# Designing a minibinder for a TOD1/MUCI70 glycosyltransferase-like domain

The target is a TOD1/MUCI70 glycosyltransferase-like domain-containing protein from Mesangiospermae.

Target sequence: MTCILFFTYKCVLRYSIWLDSKLSLQIDPLLVLEYFLWRKGYGYAISNHYDRHCVWEEVAQNKRLNKYNHTIIDQQFTFYQADGLKKFNASDPNKLLPSNVPEGSLIVRAHTPMSNLFSCLWFNEVEHFTPRDQLSFAYTYQKLRRMNPDKPFRLHMFKDCERRAVAKLFQHRSEEKRNSLRQQAAE

Starting binder: MKKEKYEGELIRNGKKIPIEIEVEPVDEKGQLVIVYVKGKKWSEIFLPDKEEVELLFNYLSYPIKKKN

Modelled complex:
Amino acid sequence: MTCILFFTYKCVLRYSIWLDSKLSLQIDPLLVLEYFLWRKGYGYAISNHYDRHCVWEEVAQNKRLNKYNHTIIDQQFTFYQADGLKKFNASDPNKLLPSNVPEGSLIVRAHTPMSNLFSCLWFNEVEHFTPRDQLSFAYTYQKLRRMNPDKPFRLHMFKDCERRAVAKLFQHRSEEKRNSLRQQAAE
Amino acid sequence: MKKEKYEGELIRNGKKIPIEIEVEPVDEKGQLVIVYVKGKKWSEIFLPDKEEVELLFNYLSYPIKKKN
């Protein structure tokens, strides 16, 4: 895991960029903050899963691959449904998220109260209740928004292709060389 | 620096689990919120302002009562 931290003049942590240890950023970190957070007023940014967008699909996939304790998954999934989790409906005009399933190899966030609280609540779900973070993400965000409707907290879910454009695996030597040549050519 | 203590419940798997919550001021405005289950530290959350403690209490979804 790689983390890029941004502080104020008084050394208060303002922003962070979290990367999977196998990734490296391909652009200036300030441009990442501008594109994913500042441009449209988001406080938290994370990638969509490229294929699945509904928690029901993700539960089925985890069971099919037999990766986690099915009893624990079922207990928490039943609890989430009882506490307001619904099937993802892309046509719902009131949906809070464009996808209910994240891919967490790149996370960009402002360290606001809602962002900090969400981050703690989501990881607490994973640590104590749900063995797979992708199962608890939408529940945690939507409940936080539902229980605090007067506090804005806009979450940016960006596409996997956007993630790949700004952070790449260990092919960076070739990309670095090509980028240097482009910069020289551009003057 | 005065800790405030609260009690409440966490609802999970059809059970009401009693919890204790400590809110401790740190620095000028910051609040460290520690949640205990059965005397064991269960979660820690740093909030930059005391007003934001209410956001957590709203999320927990049931009455949180200040202890004496």
């Amino acid at each position: 895991m790689t983390c890029i931290l941004f502080f104020t003049y008084k050394c208060v942590l303002r922003y962070s960029i979290w990367l999977d240890s196998k990734l490296s950023l391909q652009i200036d970190p300030l441009l990442v903050l501008e594109y994913f957070l500042w441009r449209k007023g988001y406080g938290y940014a994370i990638s969509n899963h490229y294929d699945r967008h509904c928690v029901w699909e993700e539960v089925a996939q985890n069971k099919r691959l037999n990766k986690y304790n099915h009893t624990i998954i079922d207990q928490q999934f039943t609890f989430y449904q009882a506490d307001g989790l619904k099937k993802f409906n892309a046509s719902d005009p009131n949906k809070l998220l464009p996808s209910n399933v994240p891919e967490g190899s790149l996370i960009v966030r402002a360290h606001t109260p809602m962002s900090n609280l969400f981050s703690c609540l989501w990881f607490n779900e994973v640590e104590h209740f749900t063995p797979r973070d992708q199962l608890s993400f939408a529940y945690t965000y939507q409940k936080l928004r539902r229980m605090n409707p007067d506090k804005p907290f806009r979450l940016h879910m960006f596409k996997d292709c956007e993630r790949r454009a700004v952070a790449k695996l260990f092919q960076h030597r070739s990309e670095e060389k090509r980028n240097s040549l482009r910069q020289q050519a551009a003057e | 620096m005065k800790k405030e203590k609260y009690e409440g419940e966490l609802i999970r798997n059809g059970k009401k689990i009693p919890i204790e919550i400590e809110v401790e001021p740190v620095d000028e405005k910051g609040q460290l919120v520690i949640v205990y289950v059965k005397g064991k530290k269960w979660s820690e959350i740093f909030l930059p302002d005391k007003e934001e403690v209410e956001l957590l209490f709203n999320y927990l979804s049931y009455p949180i009562k200040k202890k004496n």

Every structure and effect described here is a computational prediction, not a measurement.

## The binder's helix, strands and loops

What happens when the binder's Glu44 to Leu, in strand 4, is combined with Tyr59 to Lys, in the helix? Predicted affinity falls sharply, and the starting design remains the reference, the best so far. Glu44 only grazes target Cys120, whereas Tyr59 rests against target Leu121, Lys143 and Leu144. The variant cannot be placed reliably. Trading a ring for a positive charge beside Lys143 could be costly, but the two substitutions are not separated.

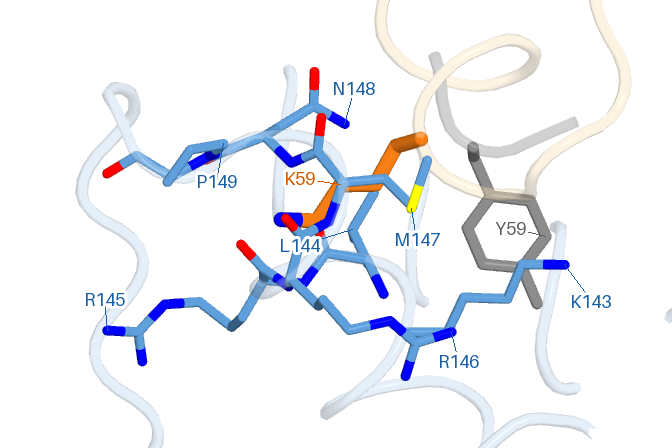
Tyr59 to Lys, overlaid on the earlier pose near target Lys143, Leu144 and Met147, with the old side chain gray, the new one orange and target residues blue. The close-ups each come from a single predicted structure, whose polar contacts are dashed; the text follows the consensus of the predictions, so the two can differ.

How does the binder fare with Pro48 to Gly, in a loop, and Tyr59 to Phe? It ranks far worse, again without a dependable binding pose. In the reference, Pro48 brushes target Pro113 and Asn116. Glycine may loosen the loop, while phenylalanine keeps the ring at 59 but lacks its hydroxyl. Either could matter.

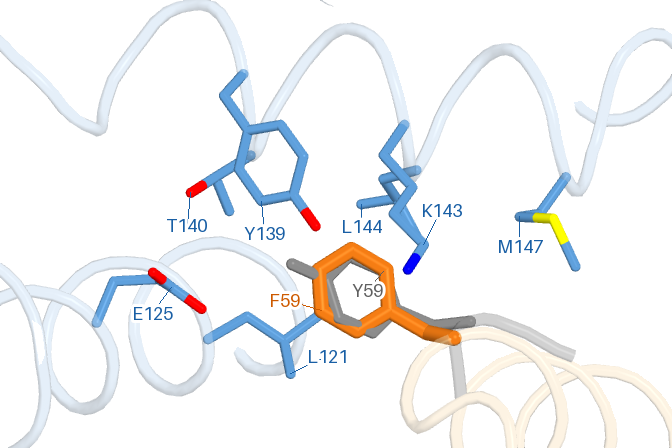
Tyr59 to Phe, with target Leu121, Lys143 and Leu144.

What about Arg12 to Tyr, in strand 1, with Glu52 to Asn, in the helix? This pair underperforms badly in silico. Binder Arg12 forms a salt bridge with target Glu125, hydrogen-bonds to Gln76 and lies against Phe79 and Phe129, while binder Glu52 contacts target Pro113. Tyrosine cannot make that salt bridge, but the variant's placement is too uncertain to reveal what goes wrong.

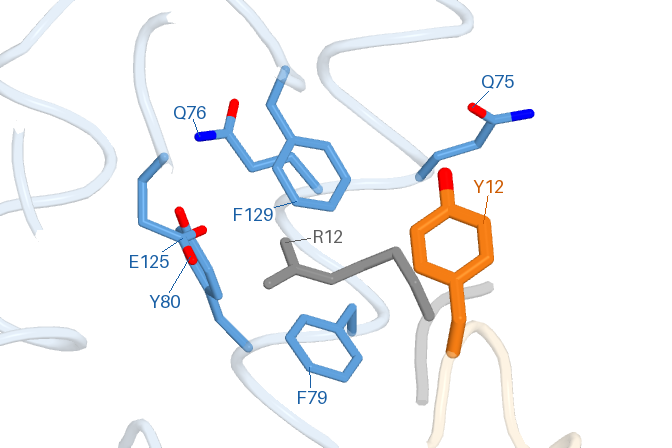
Arg12 to Tyr, with target Gln76, Phe79, Glu125 and Phe129.

What follows from Asn13 to Gly, in the loop after strand 1, with Glu52 to Ser? The design ranks better and becomes the reference. Asn13's hydrogen bond to target Gln76 gives way to backbone hydrogen bonds from binder Gly13 and Gly14 to target Asp83. Ser52 only skims target Pro113 and Leu117, but binder Leu47 now meets Leu117, and the backbone of binder Ile11 bonds to target Lys143. Smaller side chains may let the binder settle differently, though neither substitution can be credited alone.

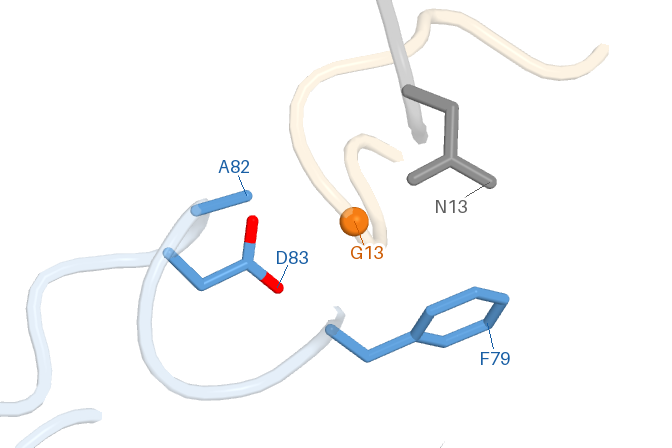
Asn13 to Gly, with the old binder overlaid on the new pose near target Phe79, Ala82 and Asp83.

How do two loop substitutions, Asp49 to Glu and Tyr62 to Asn, perform? Predicted affinity rises, and both are carried forward. Asp49 hardly reaches target Pro113, whereas Glu49, one carbon longer, lies against it and hydrogen-bonds to target Asn116. Binder Ser52 also settles onto Pro113, although binder Glu51 loses a salt bridge to target Lys151. Position 62 has no lasting contact in either form, so the extra reach at 49 is the likelier, but unproven, explanation.

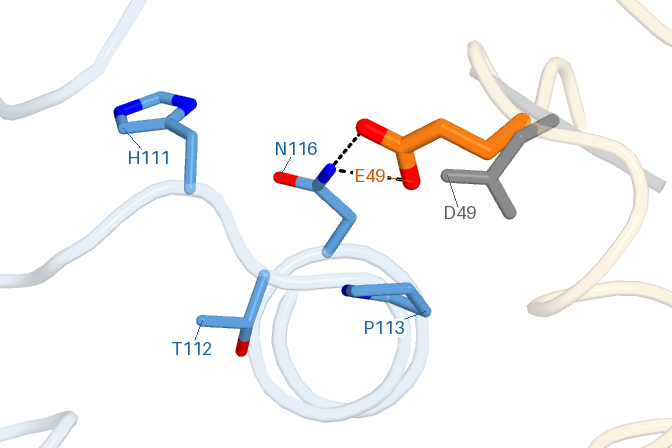
Asp49 to Glu, with target Thr112, Pro113 and Asn116.

What does Leu10 to Ala, in strand 1, do alone? It is predicted to boost binding and joins the reference. Neither side chain touches the target consistently, so the contacts do not explain the gain.

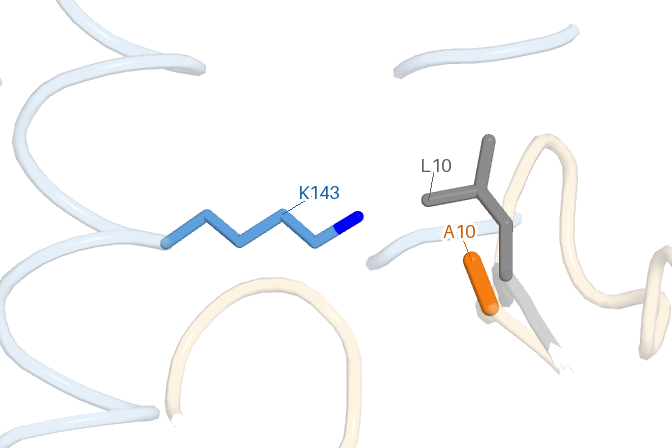
Leu10 to Ala, with target Lys143.

And Pro48 to Glu? This variant is a poorer predicted binder and is set aside. The reference's Pro48 now sits against target Asn116, which glutamate scarcely touches. Proline probably supplies both a compact contact surface and stiffness in the loop. Glycine, tried earlier in a pair, would offer neither.

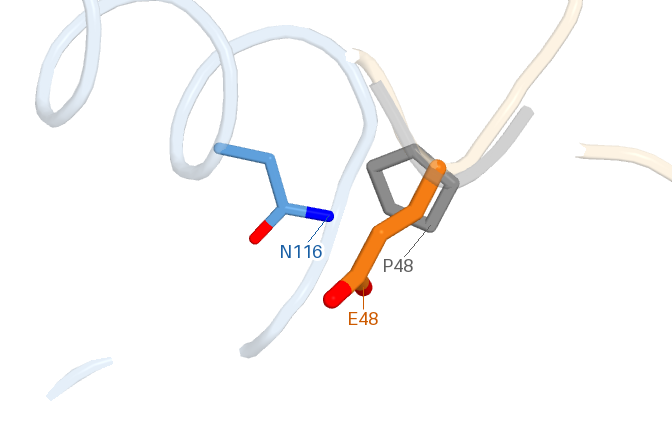
Pro48 to Glu, with target Asn116.

## Strand 1 and the rest of the sheet

What comes of Arg12 to Tyr when its partner is Ser43 to Leu, in strand 4? Predicted affinity is about unchanged, and the reference stays. Tyr12 replaces the salt bridge to target Glu125 with a hydrogen bond, keeps Phe79 and adds packing against Phe129 and Tyr139. However, binder Gly13 and Gly14 let go of target Asp83. At target Asn124, Leu43 packs where serine hydrogen-bonded, while binder Trp42 swaps packing for a backbone hydrogen bond. Gains and losses appear to cancel.

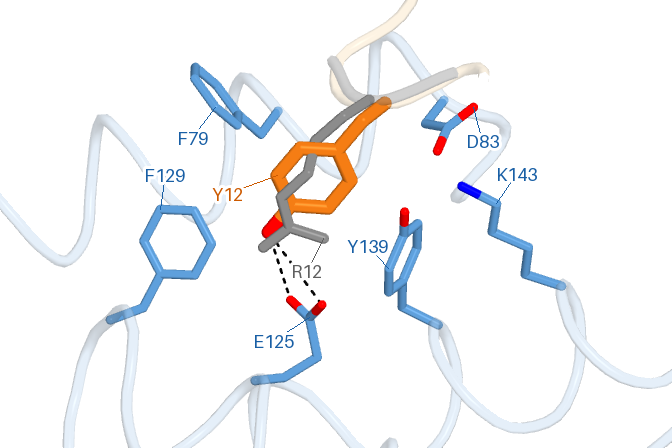
Arg12 to Tyr, with target Phe79, Glu125, Phe129 and Tyr139.

What is the effect of Lys38 to Asp, in a loop between strands? The variant ranks worse. Neither residue holds a contact with the target, yet three links disappear elsewhere: binder Ile11 to target Lys143, Arg12 to Glu125, and Gly13 to Asp83. The charge reversal may act indirectly, by shifting how strand 1 and its loop meet the target.

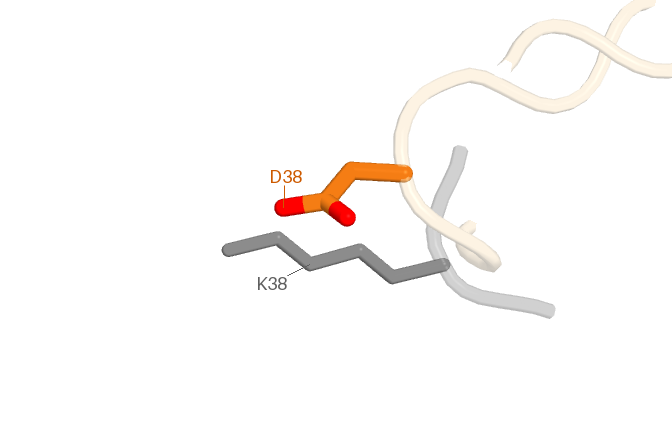
Lys38 to Asp, with the old binder overlaid on the new pose and no target residue close enough to show.

How does Arg12 to Tyr do alongside Leu32 to Asn, in strand 3? The pair ranks about level with the reference and is not kept. Position 32 stays clear of the target. Tyr12 again hydrogen-bonds to target Glu125 and lies against Phe79 and Phe129, while both glycines release Asp83 and binder Trp42 stops packing against target Asn124. Tyrosine thus seems a workable alternative in this background. That casts suspicion on Glu52 to Asn in the third round, although the reference has changed since then.

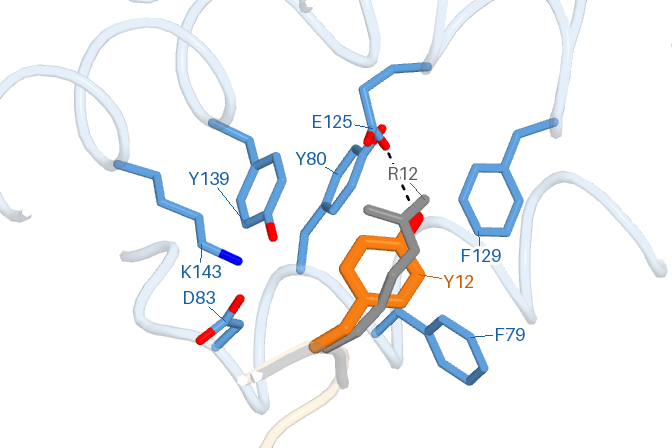
Arg12 to Tyr, with target Phe79, Asp83, Glu125 and Phe129.

## The start of the helix and the strand contacts

What does Glu51 to Leu, early in the helix, bring? Predicted affinity drops steeply. Glu51 lies against target Pro113 in the reference, but the variant finds no convincing pose. Leucine might seem a natural partner for proline, yet glutamate combines packing with a charged tip that suits water and the start of a helix. Losing that combination may be the problem.

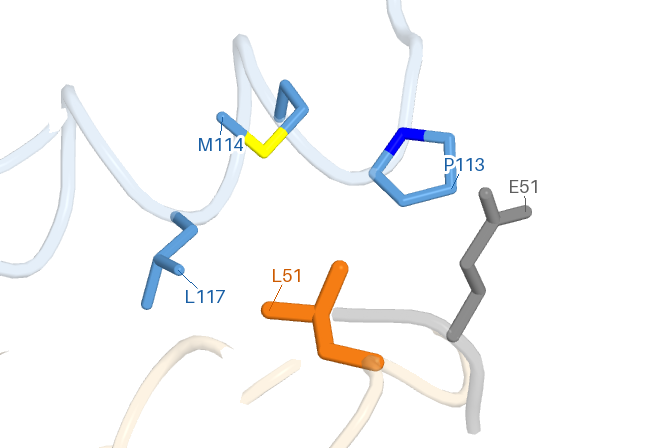
Glu51 to Leu, with target Pro113, Met114 and Leu117.

How does the binder respond to Gly14 to Thr, in the loop after strand 1, with Trp42 to Phe, in strand 4? It becomes a much poorer predicted binder. Thr14 loses glycine's backbone bond to target Asp83. Phe42 keeps the backbone bond and packing with target His128, but gives up a second hydrogen bond to it and the contact with Asn124. Binder Ser43 also loses its bond to Asn124. Binder Glu51 regains its salt bridge to target Lys151, evidently without compensating.

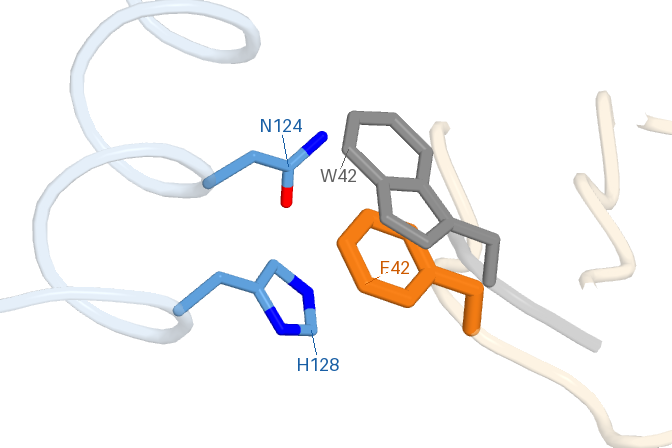
Trp42 to Phe, with target Asn124 and His128.

What about Ile11 to Lys, in strand 1, with Glu51 to Asp? These rank far worse. Lys11 retains the backbone bond to target Lys143, although it brings a like charge nearby. The shorter Asp51 no longer reaches target Pro113. Binder Ser52 also stops packing there, Leu47 leaves target Leu117, and Trp42 loses a hydrogen bond to target His128. With the leucine result, this suggests that position 51 needs both length and polarity, though Lys11 may share the blame.

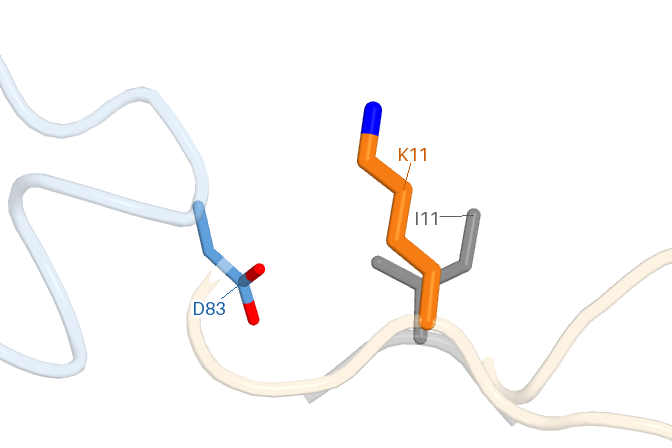
Ile11 to Lys, with target Asp83.

What happens with Gly14 to Leu and Ser52 to Val? The combination is predicted to diminish binding greatly. Leu14 merely grazes target Ala82 and, like threonine, loses the bond to Asp83. Val52 packs against target Pro113 and Leu117 but lacks the hydroxyl with which serine bonds to Pro113's backbone. Binder Leu47 loses Leu117, and binder Glu49 its bond to Asn116. Added bulk may disturb both sites, but this round cannot apportion the cost.

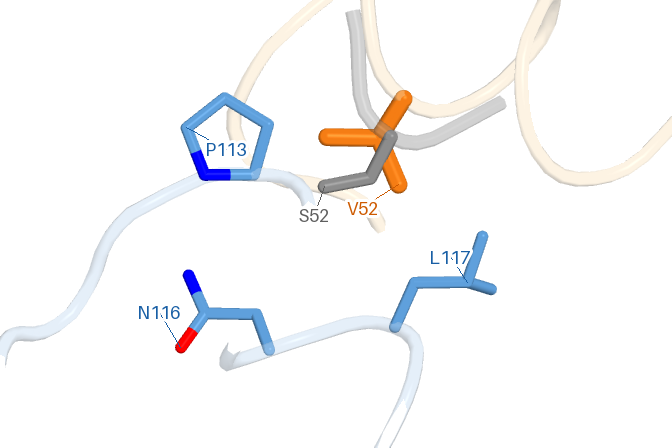
Ser52 to Val, with target Pro113, Asn116 and Leu117.

## Aromatic contacts on strand 4 and the helix

How does Trp42 to Leu perform by itself? It underperforms the reference in silico. The backbone bond to target His128 survives, but the other hydrogen bond and the packing against His128 and Asn124 vanish. Binder Ser43 loses its bond to Asn124, and Pro48 its contact with target Asn116. Tryptophan's broad ring and NH donor probably suit this polar patch in a way that neither leucine nor phenylalanine matches.

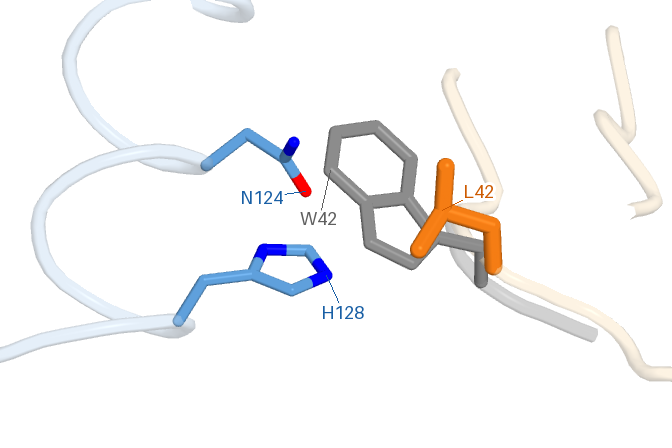
Trp42 to Leu, with target Asn124 and His128.

What results from Ile11 to Tyr together with Tyr59 to Phe? Predicted affinity falls a long way. Tyr11 keeps the backbone bond to target Lys143, and Phe59 still lies against Leu121, Lys143 and Leu144. Only a hydrogen bond from binder Trp42 to target His128 is lost, which hardly explains so large a drop. Both designs containing Phe59 fare poorly, hinting that the hydroxyl matters, but each carries another substitution.

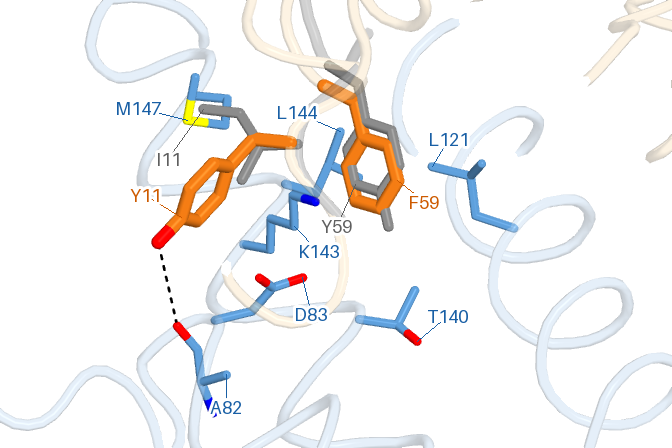
Tyr59 to Phe and Ile11 to Tyr, with target Asp83, Leu121, Lys143 and Leu144.

## The whole interface

The best design is the reference from the sixth round, carrying Leu10 to Ala, Asn13 to Gly, Asp49 to Glu, Glu52 to Ser and Tyr62 to Asn. It ranks far better than the start, and its interface is predicted with confidence.

Its sequence: MKKEKYEGEAIRGGKKIPIEIEVEPVDEKGQLVIVYVKGKKWSEIFLPEKESVELLFNYLSNPIKKKN

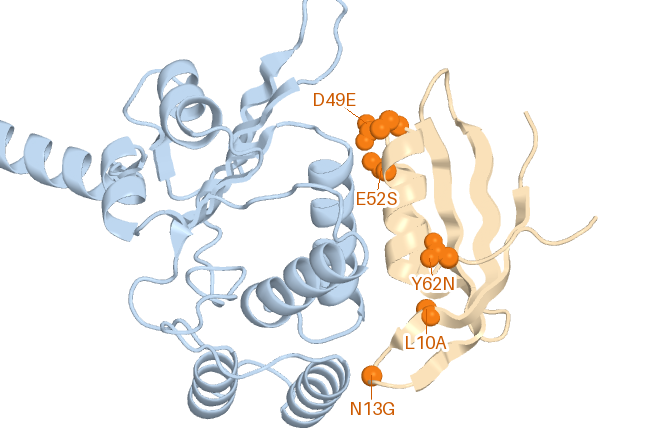
The final complex, with the target pale blue, the binder pale orange and side chains that differ from the start as orange spheres.

The predictions favor a binder that covers the target's hydrophobic helical surface. Binder Ile45 meets target Cys120, Leu47 and Leu56 meet Leu117, and Tyr59 meets Leu121, Lys143 and Leu144. Binder Leu55 spans target Pro113, Met114, Asn148 and Lys151, with Asn58 hydrogen-bonding to Asn148. Of these binder positions, only 59 is varied, and never alone.

Around target Pro113 and Asn116, the favored binder has a rigid Pro48, long polar glutamates at 49 and 51, and a small hydrogen-bonding Ser52. Against target Asn124 and His128, tryptophan is preferred at 42. Position 12 accepts arginine or tyrosine, each able to pack on target Phe79 and engage Glu125. Glycines at 13 and 14 present their backbone to target Asp83, although designs with Tyr12 manage without those bonds.

The clearest substitutions to avoid, by these predictions, are leucine at 42 or 51, glutamate at 48 and aspartate at 38. Replacing Ile11, Gly14 or Tyr59, or putting valine at 52, also looks risky, on evidence from pairs only. Positions without direct contacts count too, since the predictions prefer alanine to leucine at 10 and lysine to aspartate at 38.